A tyrosine sits on a strand of the target, the cell division protein ZapA from a Clostridiaceae bacterium, at a site that also takes in neighbouring helices. A 73-residue minibinder addresses this site with two helices and a long loop.

Target sequence: MEIKNKVTIKIAGTEYTVKGSEPEEYIHKLGFFVDKKMTQIMEKNSMLSTCMAAVLTALNIADDYMKAEEKNKALQDELEKTKKELAALKEENERISAENKILVSSNTQLQLELSKSESELREARKTFERFSNRNEGNKR

Starting binder: SVREKILKLLRLAAEAYAKAAGNGEPIDPFRSDDDDDDDDDGFLYIDPKDSGNPGEAAAVAVVLNVAYLAAKS

The predicted pose of the binder on its target:
Amino acid sequence: MEIKNKVTIKIAGTEYTVKGSEPEEYIHKLGFFVDKKMTQIMEKNSMLSTCMAAVLTALNIADDYMKAEEKNKALQDELEKTKKELAALKEENERISAENKILVSSNTQLQLELSKSESELREARKTFERFSNRNEGNKR
Amino acid sequence: SVREKILKLLRLAAEAYAKAAGNGEPIDPFRSDDDDDDDDDGFLYIDPKDSGNPGEAAAVAVVLNVAYLAAKS
């Protein structure tokens, strides 16, 4: 069910009764916005009729809207670019993480092999010292 | 689309103003002067009983609707 509101607003010194489906508060806010814009343009150019001031105000509002749409599109494009860069970075992070896991495992295995080699060297040194001591003892 | 509606409103304003400058009266598509204007077409309408100068009222209606469409987008 739609309700049509009648709201009286004042624009550039003249009252207008506006009909629409928007809440009264919104229509008042819209009227205030338009009045402010028209007044600013008329202050900058005191020779403008109300009709010409309204036309110029409409052009300025449309220009602002179109520039904002261009910025919105540019931001959306940048967001999409950033999303792609984030996905690529996540993939690289996962690759590096997997490589790190492999390197940690390899490092652990090399440390184990080193410990084993050190133990074997230690045992070989003991055998050599035992053999060397027998020879010295035989000299007597 | 909102952009297309705004461009259409700007064209109407330019044509109406050109006719006023050339000899004709502005065209006001937003005057609500009959009883079957209950249809909601997404625009705001000005009550003709409250408006003074028809040319100014037409221009104000256009700027009001351009602002309305821009704000709703």

Every structure and binding verdict here comes from computation, not experiment. Each candidate edits the reference, meaning the best design so far, and is compared with it. Edited residues are the binder's, and the residues they touch are the target's.

## Candidate 1

Can I order p.Asp37Val/p.Val60Asn without worrying about losing binding? Loop residue Asp37 has no steady partner, while Val60, on the second helix, rests against target Ile11 and Tyr16.

Prediction: No, binding likely drops. Val37 gains a backbone hydrogen bond to target Lys4, and Asn60 keeps both neighbours and hydrogen-bonds to Tyr16. Burying a polar amide may cost more than these bonds repay.

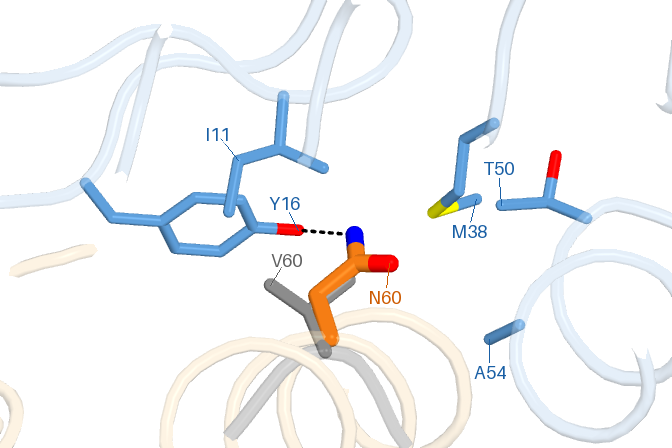
Close-up of p.Val60Asn with target Ile11, Tyr16 and Met38, showing the old side chain in gray, the new in orange and target residues in blue. These views use one predicted model apiece and draw its polar contacts as dashes; the text goes by what most predictions agree on, which may be fewer bonds.

## Candidate 2

Could p.Tyr17Phe/p.Val60Leu boost binding? Tyr17, on the first helix, touches target Met52, and Val60 touches Ile11 and Tyr16.

Prediction: No, binding likely stays level, and the reference stands. Phe17 adds target Cys51 and Val55, and Leu60 adds Met38. Both edits appear tolerated, but the extra contacts bring no clear gain.

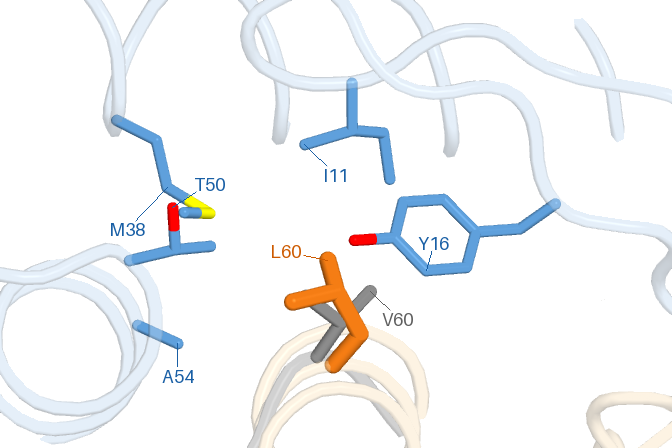
Close-up of p.Val60Leu with target Ile11, Tyr16 and Met38.

## Candidate 3

Would p.Asp35Glu/p.Ser51Tyr/p.Val60Ile count as affinity-maturing? In the loop, Asp35 has no steady partner and Ser51 touches target Tyr16. Val60 meets Ile11 and Tyr16.

Prediction: Yes, modelled affinity matures, and this becomes the reference. Glu35 remains unengaged, Tyr51 lies against target Tyr16 and hydrogen-bonds to the Thr17 backbone, and Ile60 reaches Met38. Better coverage of the strand may outweigh binder Asp47 losing its backbone bond to Thr17, though no edit can be credited alone.

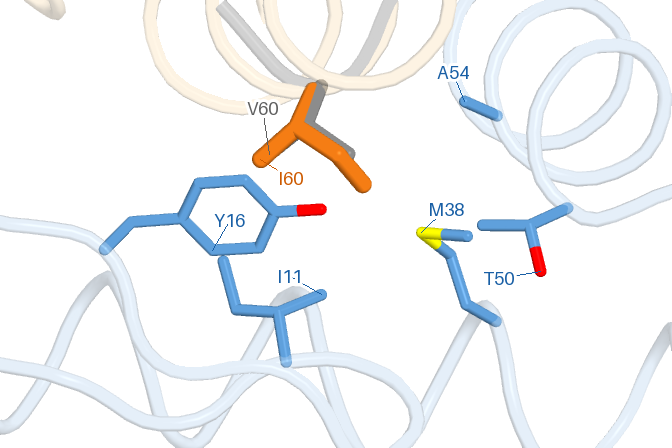
Close-up of p.Val60Ile with target Ile11, Tyr16 and Met38.

## Candidate 4

Can I order p.Tyr45Arg/p.Ile60Tyr/p.Val63Phe without sacrificing binding? Loop residue Tyr45 pairs backbones with target Lys19. Ile60 touches Ile11, Tyr16 and Met38, and Val63, a turn further along, touches Val34, Ala54, Thr57 and Ala58.

Prediction: No, binding likely drops sharply. No reliable bound structure emerges, so new contacts are unknown. Aromatic rings plausibly overfill spaces suited to smaller aliphatic side chains.

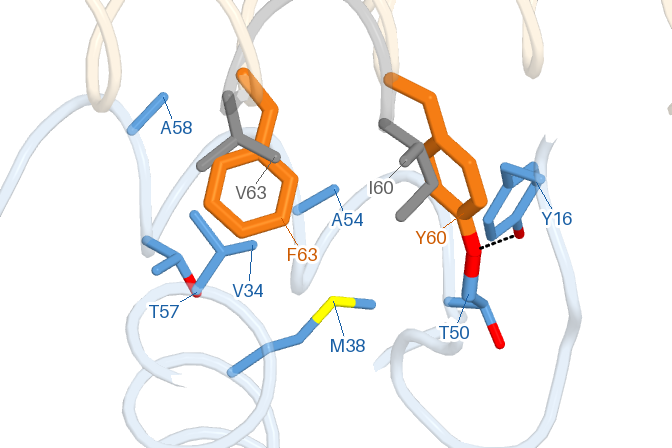
Close-up of p.Ile60Tyr/p.Val63Phe with target Tyr16, Val34, Met38 and Ala54.

## Candidate 5

Could p.Val63Ile/p.Ala71Lys strengthen binding? Val63 sits among target Val34, Ala54, Thr57 and Ala58. Ala71, near the second helix's end, only grazes Tyr26 and Leu30.

Prediction: No, it likely reduces binding. Lys71 reaches target Phe33, but Ile63 loses Ala58 and binder Ala59 loses Cys51. The extra bulk at 63 may nudge the helix out of place.

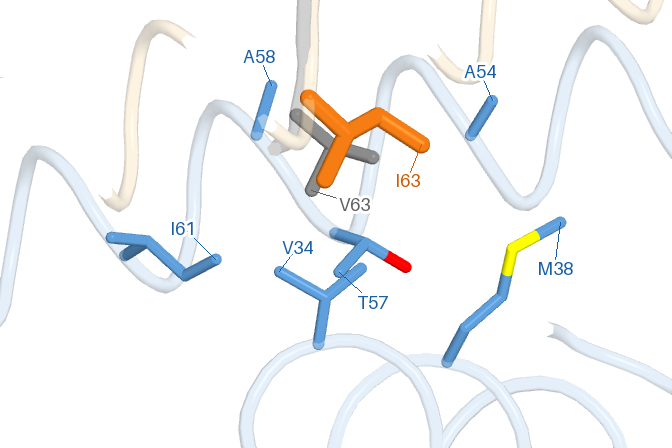
Close-up of p.Val63Ile with target Val34, Ala54, Thr57 and Ala58.

## Candidate 6

Would p.Val63Asp/p.Ala71Tyr mature affinity? Val63 occupies the hollow formed by target Val34, Ala54, Thr57 and Ala58, while Ala71 skims Tyr26 and Leu30.

Prediction: No, modelled affinity erodes severely, and the complex cannot be placed with confidence. A carboxylate buried in this largely nonpolar hollow is the likelier culprit, though Tyr71 may contribute.

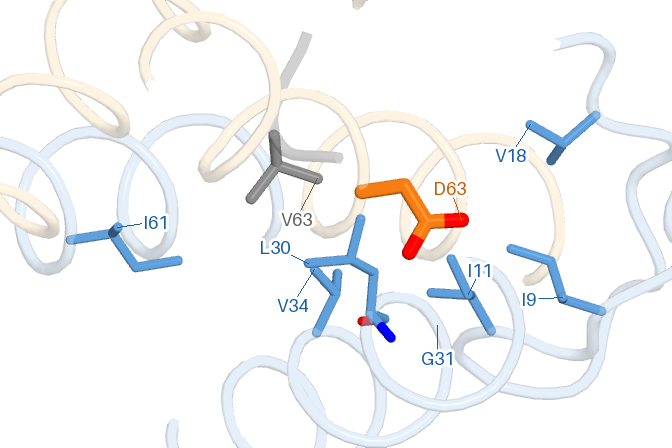
Close-up of p.Val63Asp, overlaid on the reference pose, with target Ile11, Val34 and Ile61.

## Candidate 7

Can I order p.Glu56Arg/p.Ala59Leu without worrying about binding? Early in the second helix, Glu56 hydrogen-bonds to target Thr50 and Ala59 touches Cys51.

Prediction: Yes, binding should improve, making this the reference. Arg56 gives up the hydrogen bond but lies along target Thr50 and Cys51, while Leu59 spans Cys51 and Val55. Together, the longer side chains probably cover this helix better.

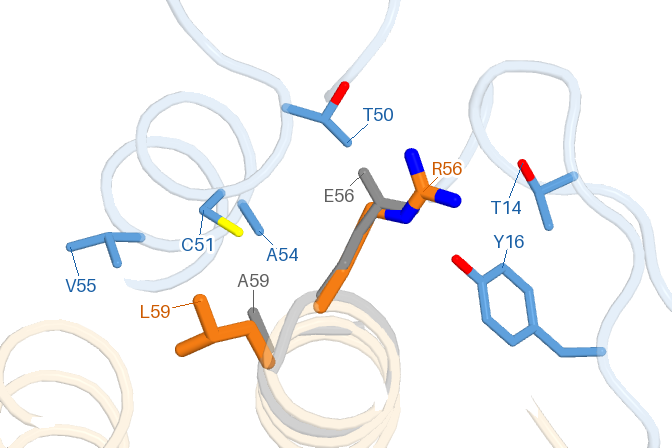
Close-up of p.Glu56Arg/p.Ala59Leu with target Thr50, Cys51 and Val55.

## Candidate 8

Could p.Asp41Ile/p.Tyr51Phe/p.Tyr68Phe boost binding? Loop residue Asp41 has no steady partner. Tyr51 touches target Tyr16 and hydrogen-bonds to the Thr17 backbone. Tyr68, on the second helix, hydrogen-bonds to Glu22 and rests against Tyr26 and Leu30.

Prediction: No, it likely weakens binding. Ile41 stays unengaged, and both phenylalanines keep their ring contacts but lose the hydrogen bonds. That suggests at least one hydroxyl matters.

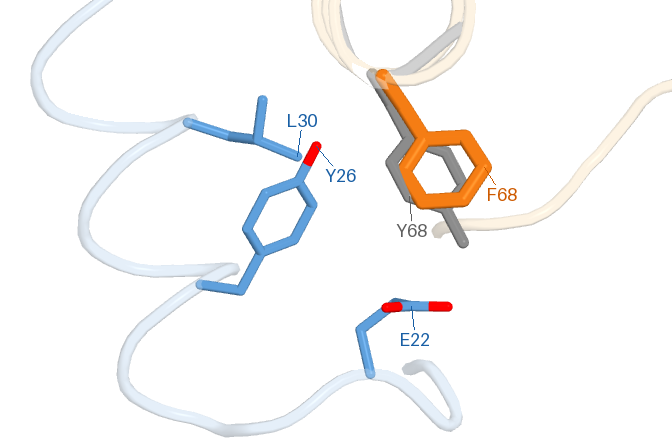
Close-up of p.Tyr68Phe with target Glu22, Tyr26 and Leu30.

## Candidate 9

Would p.Val63Ile/p.Tyr68Ala be an affinity-maturing change? Val63 now touches target Val34, Ala54 and Thr57, while Tyr68 engages Glu22, Tyr26 and Leu30.

Prediction: No, computed affinity erodes. Ile63 adds target Ala58, but Ala68 makes only a backbone hydrogen bond to Tyr26. Losing the ring and hydroxyl probably hurts, although Ile63 has now appeared in both this setback and candidate 5.

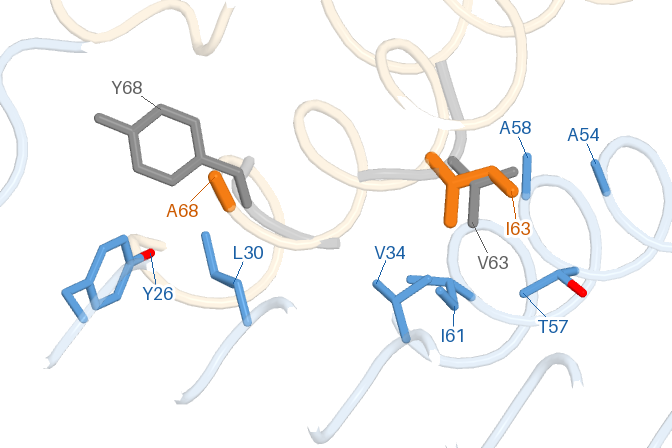
Close-up of p.Val63Ile/p.Tyr68Ala with target Tyr26, Leu30, Val34 and Ala58.

## Candidate 10

Can I order p.Ile60Val/p.Ala71Met without losing binding? Ile60 touches target Ile11, Tyr16 and Met38, and Ala71 brushes Tyr26 and Leu30.

Prediction: Yes, binding should hold steady, and the reference is kept. Val60 retains only target Tyr16, while Met71 reaches Lys29 and Phe33. Binder Asp47 also gains a salt bridge to Lys6. Gains may offset losses, or position 60 may simply accept either aliphatic residue.

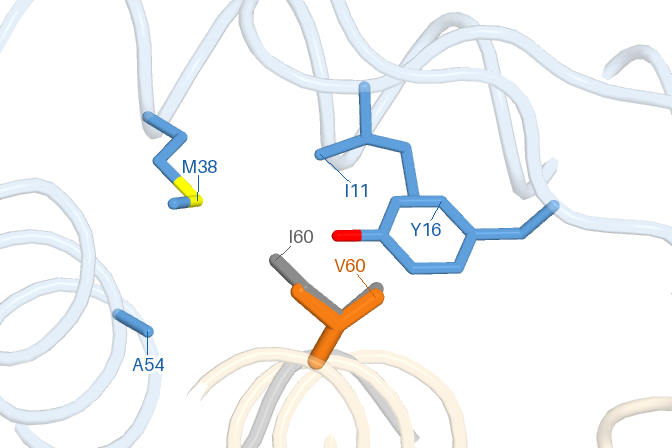
Close-up of p.Ile60Val with target Ile11, Tyr16 and Met38.

## Candidate 11

Could p.Leu44Gln/p.Ala67Asn/p.Ala70Val tighten binding? Loop residue Leu44 touches target Val18 and Ile27. On the second helix, Ala67 faces Phe33 and Ala70 faces Tyr65.

Prediction: No, it likely reduces binding greatly. Gln44 loses its hydrophobic contacts and replaces binder Tyr45 in pairing backbones with target Lys19. Asn67 adds Val34 and Ile61, and Val70 adds Ile61. A shifted loop and an amide among nonpolar residues may both be costly.

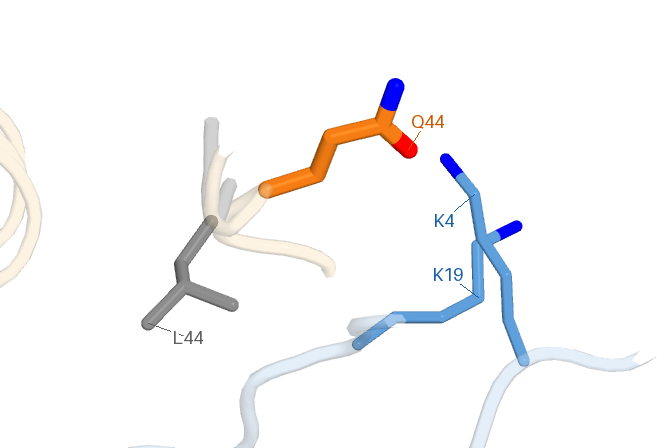
Close-up of p.Leu44Gln, with the reference binder overlaid on the new pose, beside target Lys4 and Lys19.

## Candidate 12

Would p.Arg3Ala/p.Leu10Ile/p.Ala67Leu mature affinity? On the first helix, Arg3 touches target Met66 and forms a salt bridge with Glu69, while Leu10 meets Ala58, Leu59 and Ala62. Ala67 faces Phe33.

Prediction: No, modelled affinity falls steeply. Ala3 loses the salt bridge, and Ile10 loses target Ala62. Leu67 adds Leu30, Val34 and Ile61, yet may wedge the helices apart, since binder Val66 also loses Ala62.

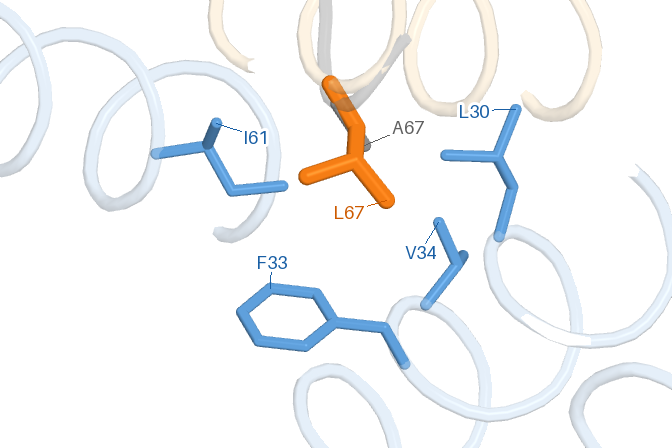
Close-up of p.Ala67Leu with target Leu30, Phe33, Val34 and Ile61.

## Candidate 13

Can I order p.Ile60Tyr/p.Leu64Pro and keep binding? Ile60 meets target Ile11, Tyr16 and Met38. Leu64, midway along the same helix, meets Ile9, Val18 and Leu30.

Prediction: No, binding likely plunges, with no trustworthy arrangement of the complex. Proline lacks the backbone NH that a helix needs, and Tyr60 may again be too large.

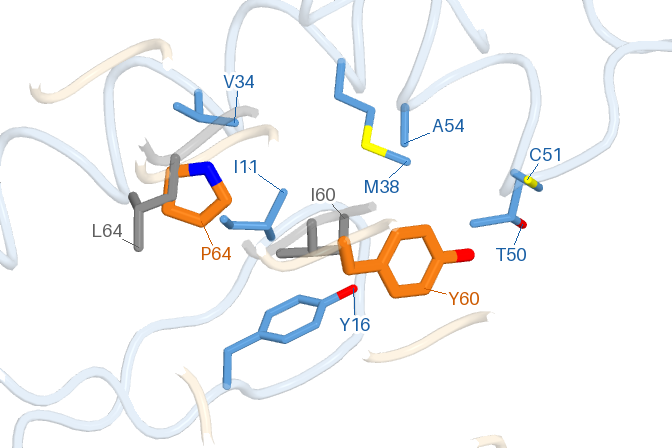
Close-up of p.Ile60Tyr/p.Leu64Pro with target Ile11, Tyr16, Val34 and Met38.

## Candidate 14

Could p.Val2Trp/p.Tyr17Arg/p.Arg56Asp boost binding? At the start of the first helix, Val2 touches target Tyr65. Tyr17 now covers Cys51, Met52 and Val55, and Arg56 lies along Thr50 and Cys51.

Prediction: No, it likely cuts binding sharply. Arg17 only grazes target Cys51, and Asp56 keeps just Thr50, probably uncovering a hydrophobic patch. Trp2 adds Ala62 and Met66 but may displace binder Ile6 and Leu7, which lose those partners.

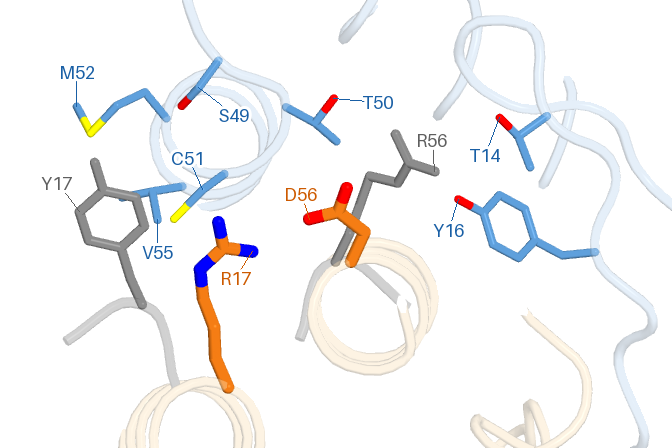
Close-up of p.Tyr17Arg/p.Arg56Asp with target Thr50, Cys51, Met52 and Val55.

## Candidate 15

Would p.Tyr51Phe/p.Leu64Lys/p.Ala70Gln count as affinity-maturing? Tyr51 engages target Tyr16 and the Thr17 backbone, Leu64 nestles among Ile9, Val18 and Leu30, and Ala70 touches Tyr65.

Prediction: No, computed affinity erodes severely, and the bound position is too uncertain to read contacts. Burying lysine's charge among hydrophobic residues is the leading suspect, though the edits are not separated.

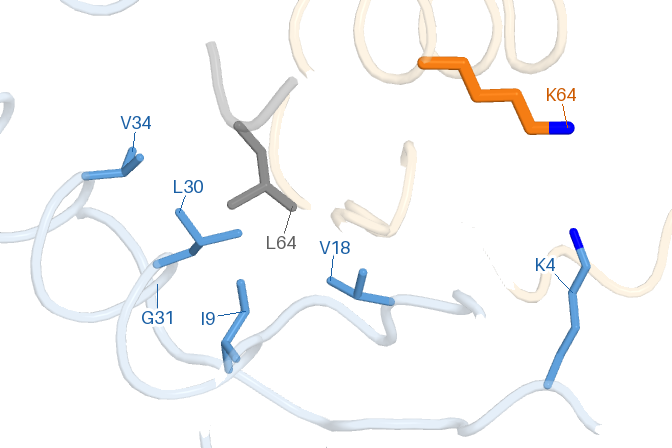
Close-up of p.Leu64Lys, overlaid on the reference pose, with target Ile9, Val18 and Leu30.

## Candidate 16

Can I order p.Phe43Tyr/p.Val62Ile without risking binding? Loop residue Phe43 only skims target Lys19, and Val62, on the second helix, has no steady partner.

Prediction: Yes, binding should improve, and this becomes the reference. Neither residue gains a contact, and binder Leu59 loses target Val55, so contacts do not explain the result. An effect on the binder's own fold is possible.

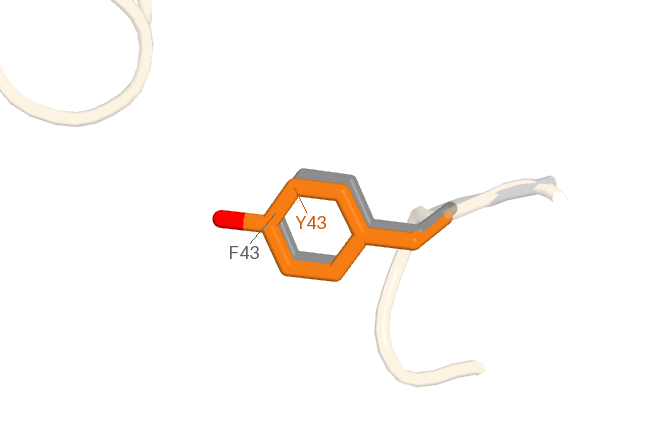
Close-up of p.Phe43Tyr, with no target residue near enough to draw.

## Candidate 17

Could p.Arg3Ala/p.Leu10Gln strengthen binding? Arg3 touches target Met66 and pairs with Glu69, while Leu10 meets Ala58, Leu59 and Ala62.

Prediction: No, it likely reduces binding. Ala3 loses the salt bridge, Gln10 loses target Ala62, and binder Tyr51 leaves Tyr16 and Thr17. Either edit may weaken the first helix's grip, and candidate 12 also changes both positions.

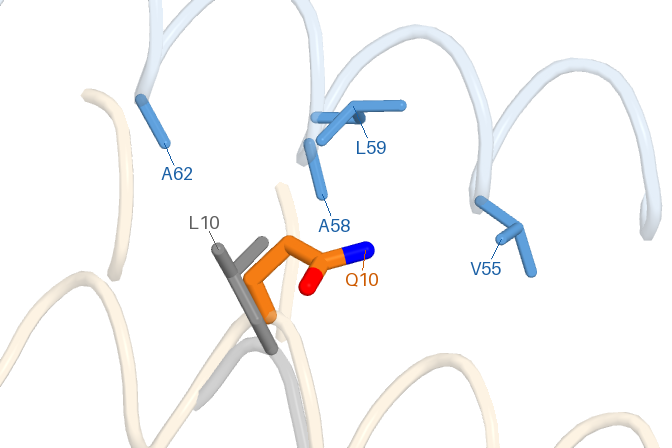
Close-up of p.Leu10Gln with target Ala58, Leu59 and Ala62.

## What the predictions favor

Candidate 16 is the best design overall, with a confidently modelled interface and far better predicted binding than the start. It carries p.Asp35Glu/p.Phe43Tyr/p.Ser51Tyr/p.Glu56Arg/p.Ala59Leu/p.Val60Ile/p.Val62Ile.

Final binder: SVREKILKLLRLAAEAYAKAAGNGEPIDPFRSDDEDDDDDDGYLYIDPKDYGNPGRAALIAIVLNVAYLAAKS

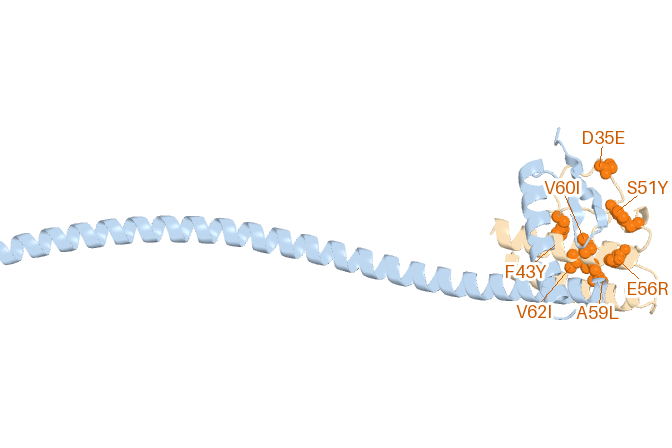
The final complex, with the target in pale blue, the binder in pale orange and side chains that differ from the start as orange spheres.

Because the edits come in groups, these preferences are inferences. The predictions favor a closely fitted hydrophobic face on the binder's second helix: isoleucine or a similar aliphatic residue at 60 beside target Tyr16, valine at 63, leucine at 64 and alanine at 67. Binder Arg56 and Leu59 suit the surface around target Cys51.

Around that core, they favor binder tyrosines at 51 and 68, hydrogen-bonding to the target's Thr17 backbone and Glu22, and leucine at 44 against target Val18. The first helix does best with Arg3 opposite target Glu69, leucine at 10 and an aromatic ring at 17.

They disfavor charges or amides in the core, aromatic rings at binder positions 60 and 63, extra bulk at 63 and 67, and proline within the second helix.